Interface changes in a minibinder against a cyanobacterial methyltransferase domain protein

The target is a methyltransferase type 11 domain-containing protein from Cyanobacteriota.

Target sequence: MSETDTTPLHTLNPLDRFSDRAEAYVKYRPSYPAAAIDTLLEGLSSPVVAADIGAGTGISSRLLAERGVRVIAIEPNAAMREAAEPHPLVNFRDGTAESTQIADNSVDLVTCFQAFHWFNPEPTLLEFHRILKASGRLAVVWNNRDQEDALTAEYSRIVRQASNNHPAESRMQSVEPLLATPHFTNIREYTFIYRQELDLSGLIGRAMSVSYLPSEGAAYEQAIADLQDLYQQFRNEQGFVYMVYRTSVHLEEAV

Starting minibinder sequence: MYRLDYLDADPMIKIYRRDGRPPVVVRIFSRDDKAYLEVSGREIEIPPDISYEELRRLVERYVPL

Here is the predicted structure of the unmutated complex.
């Protein structure tokens, strides 16, 4: 711990300034590597129409749209839809993964970014198959912290401890429903590694952006102290640390 | 404050097999302005714009899918 660091603990939590978790989510959620987006679009003929399911605030939808994809963004949470930055090729709609209200055989691509593990897989995959054109593509994308990186592993331990092992920390991401379904074939996975550069405020903000961490009290104060120690241990001369992520892109085609 | 840096643009590819056999691991990489595929300890020069279908057929020559 630096002797000159006298920053009060309460000023280190940027979520004290947010009245809406959707705004915090937008600020601190890591994006997706361009190579992952290019990979999931490989071989699709323009113009591509996609349904982006569980689109949240539209980060993934806009990445697709920046490549000329016309996106139907399905998100049931109105606050998430309202927080989204608009894009002329992205059309947000209320709906769920199991009932999108999109017409049969109407999209070339269905995408789920950081969302599929929350859905009921069997009715979800049936709905995805319904809206996809023949031989249309399903892309399921997860972005996870890389536990082989020392800072990233210790960060994960701190967050898990501070959340008292909250169930959201243990929600399993499984490829098994994608393998088992009779509605899709040709499953393959592409893995990309990237890092997020953070100063101290960014590191704390990233940690405190999740809803299940405490925002006050002894557990909160301990988490802040642990994150400050982690930062001091790993920071470079320019004052940055690096959180390392693995992005996995699982691709299949409708049968 | 935060910024994203990419550590590796060339992916590791897993081709899944439904009969319970382990997935086949494939790597794509560049060396000396040529593209290569690595599978089962073999390096094979490939077209830089190889499609997945072409890649799958090439891999099948060496590993049952």

Every binding outcome here comes from scoring the interface of a predicted structure, so nothing is measured.

The first mutant, Y52E, is a large predicted loss against the starting design. Y52, on the binder's helix, lies against target R188. Glutamate keeps that contact, makes it a salt bridge and adds a hydrogen bond to target Y190, so the contacts alone do not explain the loss. Possibly the broad aromatic face covers the arginine in a way that a small carboxylate, costly to strip of water, cannot. The tyrosine stays.

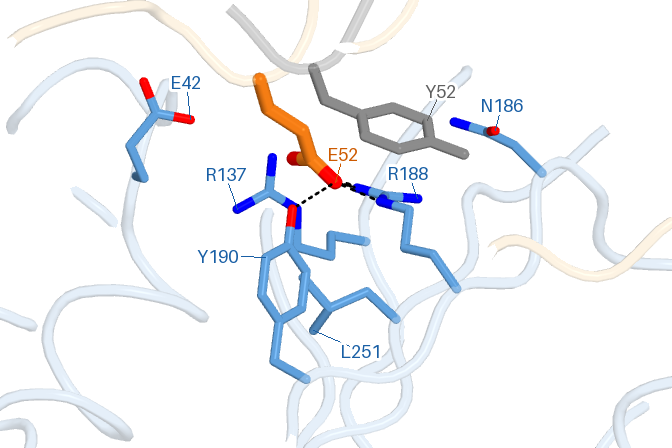
Y52E near target R188 and Y190, with the old side chain in gray, the new one in orange and target residues in blue. Here and below, any dashes link polar atoms that lie close in one sampled model; the text follows the consensus of the predictions, so the two can differ.

L7E+P11I+R18K scores about level with the starting design and is not carried forward. Binder L7 has a backbone hydrogen bond to target I193 and rests along I193, Y194 and R195, whereas E7 has no lasting partner. Binder P11 touches target Y190 and F192, and isoleucine reaches only F192. Lysine at binder position 18 keeps the arginine's hydrogen bonds to the backbone of target L179, T181 and F184, but drops the salt bridge to E252. Unless the changes offset one another, the lost contacts seem to contribute little.

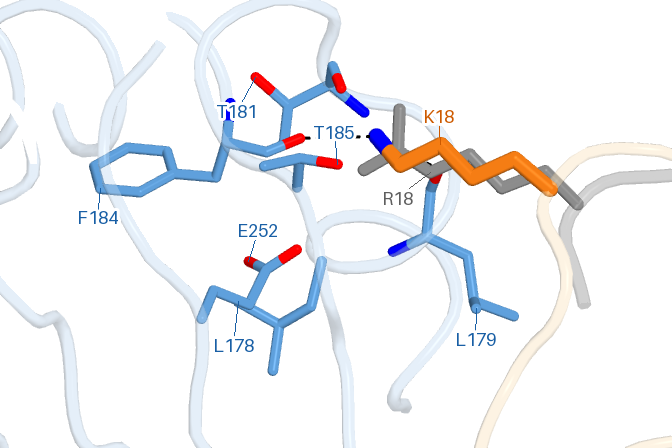
R18K beside target L179, T181, F184 and E252.

With D5Q+K14Y, the design is far inferior by the score. Binder D5 forms a backbone hydrogen bond and a salt bridge with target R195. K14, in the binder's first strand, pairs backbone to backbone with target E189 and lays its positive side chain against that acid. The mutant cannot be placed reliably on the target, so there are no new contacts to read. Both changes remove a complementary charge, and either could be responsible.

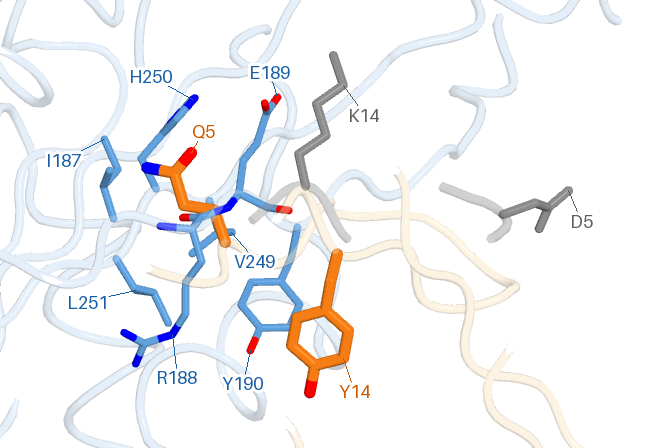
D5Q+K14Y laid onto the earlier design's pose, with target R188, E189 and Y190.

R56V gives a predicted loss. From the binder's helix, R56 hydrogen-bonds to target N186, while valine makes no stable contact. A short nonpolar side chain cannot replace that bond, and its beta branching also suits a helix less well, so the cost may come from the interface, the fold or both.

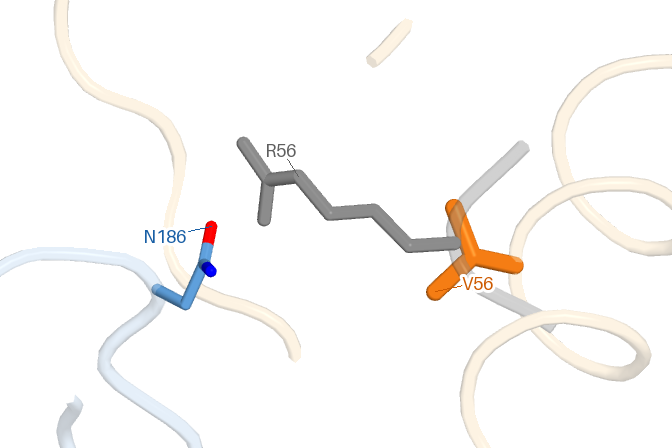
R56V opposite target N186.

M1N+Y16I brings a large predicted loss. Binder M1 offers only a backbone hydrogen bond to target D199, but binder Y16 is thoroughly engaged. Sitting in the loop after the first strand, it nestles among target L179, I187, R188 and E189, pairs its backbone with I187 and hydrogen-bonds to E189. The mutant's position on the target is uncertain. I suspect Y16I, since isoleucine has neither the ring's reach nor its hydroxyl, though the two changes are not separated.

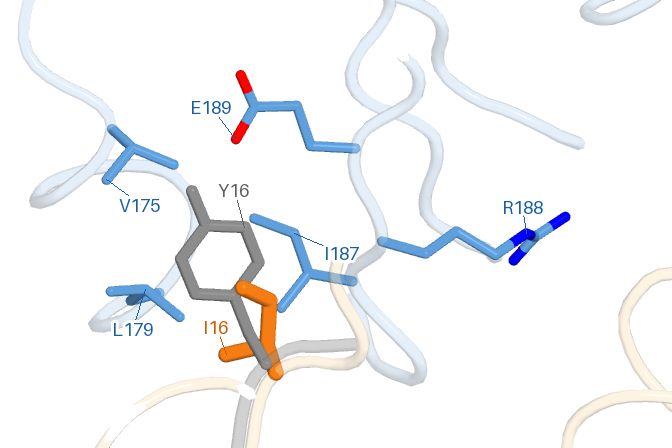
Y16I laid onto the earlier design's pose, among target V175, L179, I187 and E189.

L7F+I13F is also far inferior by the score. In the starting design, binder L7 runs alongside target I193 to R195, and I13, in the binder's first strand, leans on target Y190. With both turned into phenylalanine, the prediction finds no dependable binding arrangement. The side chains remain hydrophobic, which suggests a problem of size or shape at one or both sites.

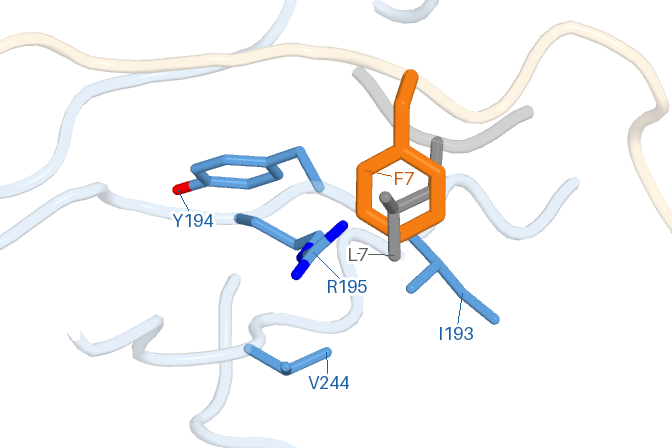
L7F near target I193, Y194 and R195.

For M1E+L7V+Y52F, the result is a large predicted loss. Binder E1 gives up the backbone bond to target D199, and binder V7 only grazes target P33 and I193 where leucine had paired with the strand. Binder F52 still lies against target R188. The missing tyrosine hydroxyl may matter, particularly as the L7 contacts seemed dispensable earlier, but no contact shows a role for it and the blame cannot be assigned.

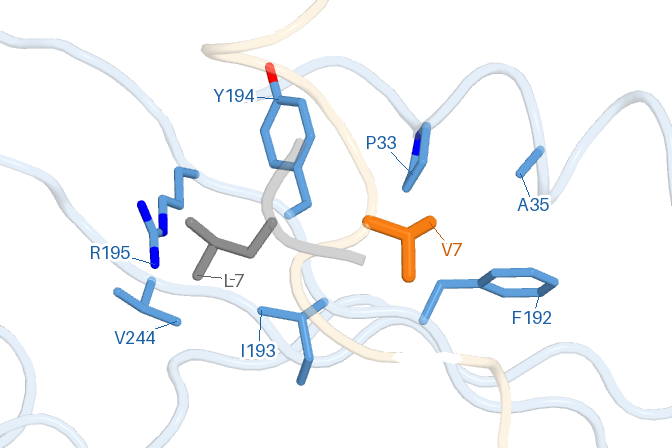
L7V with target P33, I193, Y194 and R195.

D10L yields a predicted gain and becomes the best design so far. In the binder loop leading into the first strand, D10 has no persistent target contact, and leucine merely brushes target T191. That seems too little to explain the gain. Removing a charge beside the paired strands may make this region easier to bury, or leucine may favor a better loop conformation.

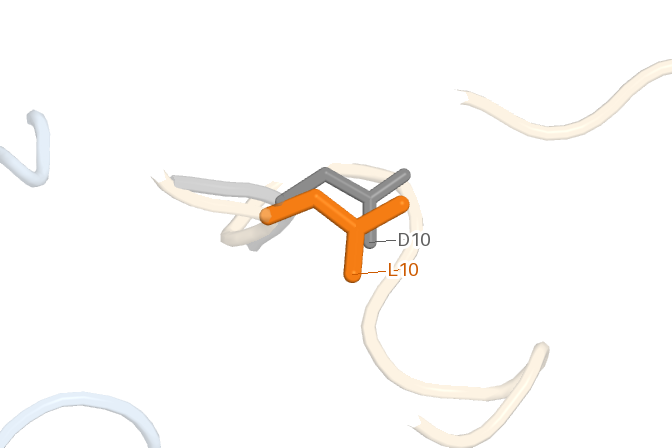
D10L, with no target residue close enough to be drawn.

Adding P11L+Y16V to that design produces a large predicted loss. Binder P11 had rested on target Y190 and F192, while binder Y16 had lain against target L179 and I187 and hydrogen-bonded to I187 and E189. The mutant has no trustworthy placement. Both mutants that put a smaller, beta-branched side chain at position 16 end this way, which points toward a need for the tyrosine, although each carries a second change.

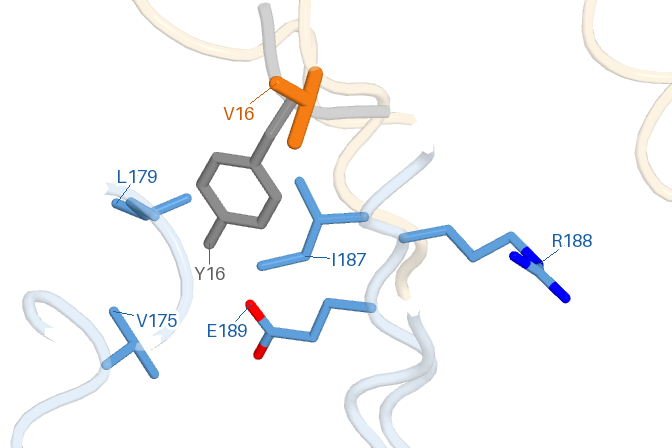
Y16V among target V175, L179, I187 and E189.

Y52E, now made on the design carrying L10, is far inferior by the score. The ring's contact with target R188 gives way to salt bridges with target R137 and R188 and a hydrogen bond to Y190. The same single change has now cost heavily in two backgrounds despite attractive polar contacts. Surface salt bridges compete with water and often return little, which may be why they fail to make up for the tyrosine.

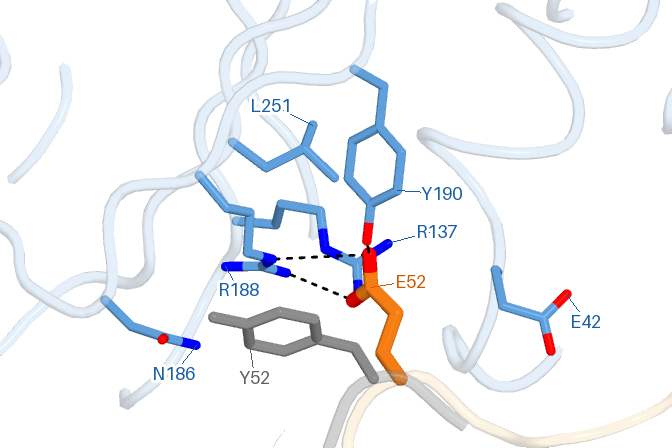
Y52E with target R137, R188 and Y190.

L10S+M12A+Y52V comes out as a large predicted loss. It shrinks three binder side chains at once: L10, lightly touching target T191; M12, whose backbone pairs with that same threonine; and Y52, lying against target R188. Where the mutant would sit is unclear. It gives up the helpful leucine, puts a weaker strand former at position 12 and removes the ring at 52, and any of these could contribute.

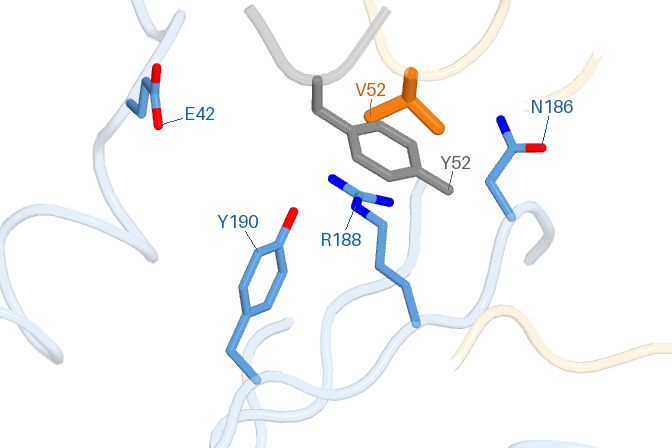
Y52V near target N186, R188 and Y190.

The single change I13V is inferior by the score. Valine still touches target Y190 from the binder's strand, as isoleucine does, but nearby binder P11 loses its own contact with that ring. The difference is just one methylene group, so I infer that I13 and P11 fit around Y190 together and that shortening one loosens both. Isoleucine is retained.

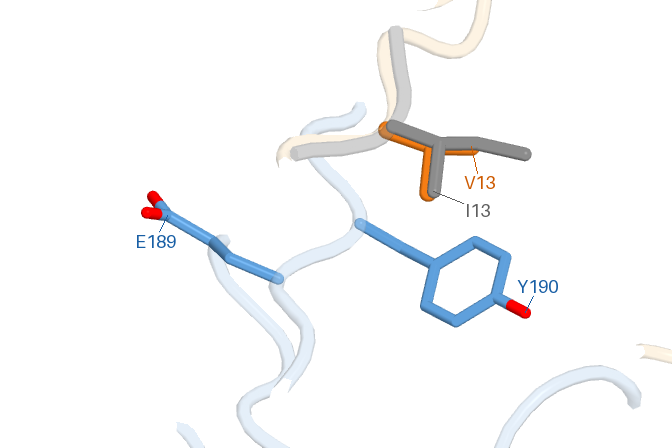
I13V beside target E189 and Y190.

Y6R+R18H is superior by the score, and both changes join L10 in the best design so far. Binder Y6, which touched target P33 at the start, has no lasting contact by this stage, and arginine finds none either. At binder position 18, histidine gives up the salt bridge to target E252 and the bonds to the T181 and F184 backbone, but keeps the bond to L179 and now rests against that leucine. The binder shifts, bringing its Y16 onto target V175. Closer packing on this hydrophobic patch may outweigh the lost polar contacts, though neither change is tested alone.

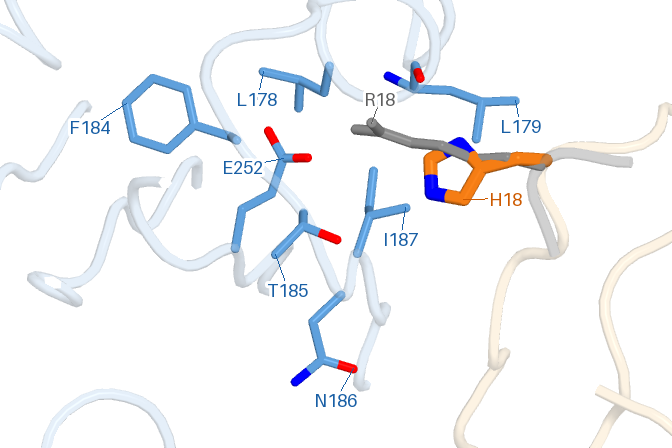
R18H near target L179, F184, I187 and E252.

R6Y+P11I+M12I leads to a predicted loss. The restored binder Y6 has no stable partner, and I12 keeps methionine's backbone bond to target T191. Binder I11 touches target F192 but misses Y190, which proline also reaches. The binder moves again, with Y16 trading target V175 for L179 and H18 no longer resting on L179. Undoing the recently gained packing could explain the loss, but I cannot say which change drives the movement.

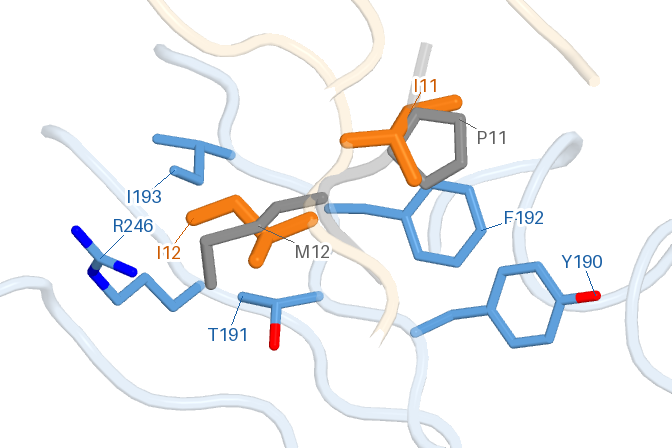
M12I and P11I along target Y190, T191 and F192.

With P11I+K14H+S51M, there is a large predicted loss. Once more, binder I11 holds only target F192 of the two aromatic rings. Binder H14 preserves the backbone pairing with target E189 but loses lysine's side-chain contact, and histidine is both shorter and mostly uncharged. Just before the binder's helix, M51 lies against target E42, which serine hardly reached, yet that does not rescue the mutant. Since P11I also appears in a mutant that scored level, and both replacements of K14 accompany large losses, I lean toward the lysine as the more important residue.

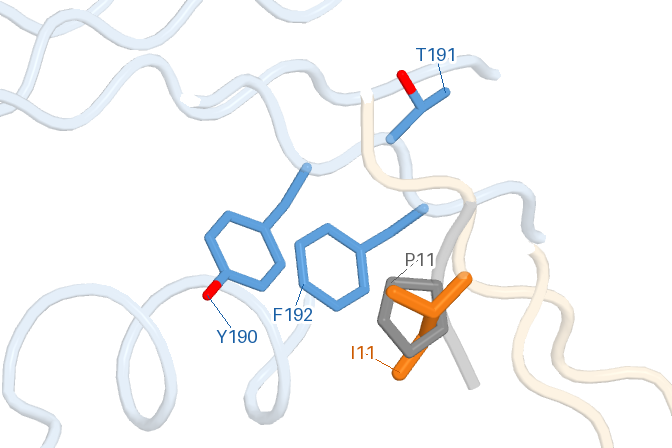
P11I facing target Y190, T191 and F192.

M1G+L7E+M12I gives a predicted gain, and all three changes are kept. In the best design so far, binder M1 and L7 have already lost their starting contacts. G1 now makes a backbone hydrogen bond to target E42, binder E7 remains unengaged, and binder I12 preserves the pairing with target T191. Glycine may let the chain end turn toward E42, glutamate may suit an exposed loop, and isoleucine generally favors a strand. None can take the credit alone, especially as L7E and M12I each appeared earlier in a mutant that did not improve.

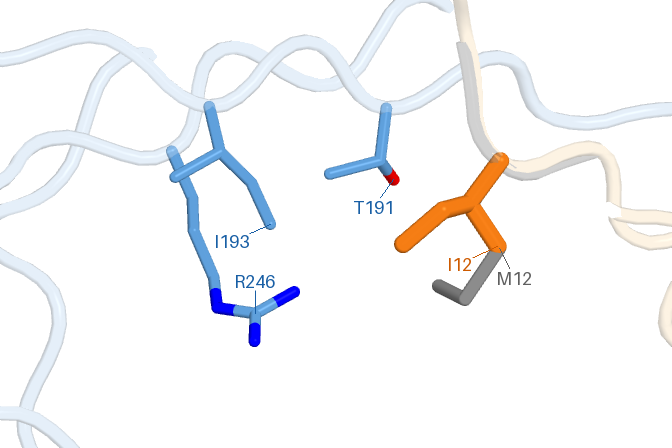
M12I beside target T191, I193 and R246.

That mutant is the best design overall. It carries M1G+Y6R+L7E+D10L+M12I+R18H, is far superior to the starting design by the score, and has a confidently predicted interface.

Final minibinder sequence: GYRLDREDALPIIKIYRHDGRPPVVVRIFSRDDKAYLEVSGREIEIPPDISYEELRRLVERYVPL

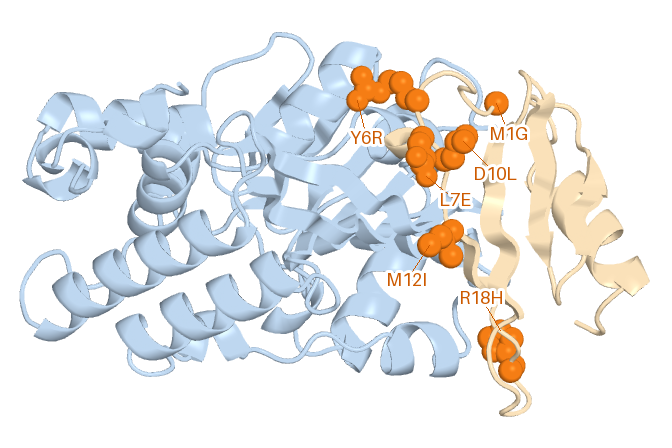
The final complex, with the target in pale blue, the binder in pale orange and side chains that differ from the start as orange spheres.

For this target, the predictions favor a binder that pairs its backbone along target I187, E189 and T191, here through binder positions 16, 14 and 12. Around that pairing, they favor proline at 11 across target Y190 and F192, isoleucine over valine at 13 against Y190, and a long positive side chain at 14 along E189. Tyrosine at 16 and histidine at 18 cover the hydrophobic patch of target V175, L179 and I187. On the binder's helix, tyrosine is preferred at 52 against target R188, and arginine over valine at 56, although its bond to target N186 is not among the final contacts. Leucine scores above aspartate at 10 despite making little contact. Single changes support the preferences at 10, 13, 52 and 56, while the rest are inferred from combinations.

The predictions argue against trading the ring at 52 for a salt bridge or trimming I13 and, less directly, against replacing K14 or putting a small branched residue at 16. The starting contacts of the binder's first several residues and the salt bridge from position 18 appear expendable, provided the strand pairing and the close packing around it are preserved.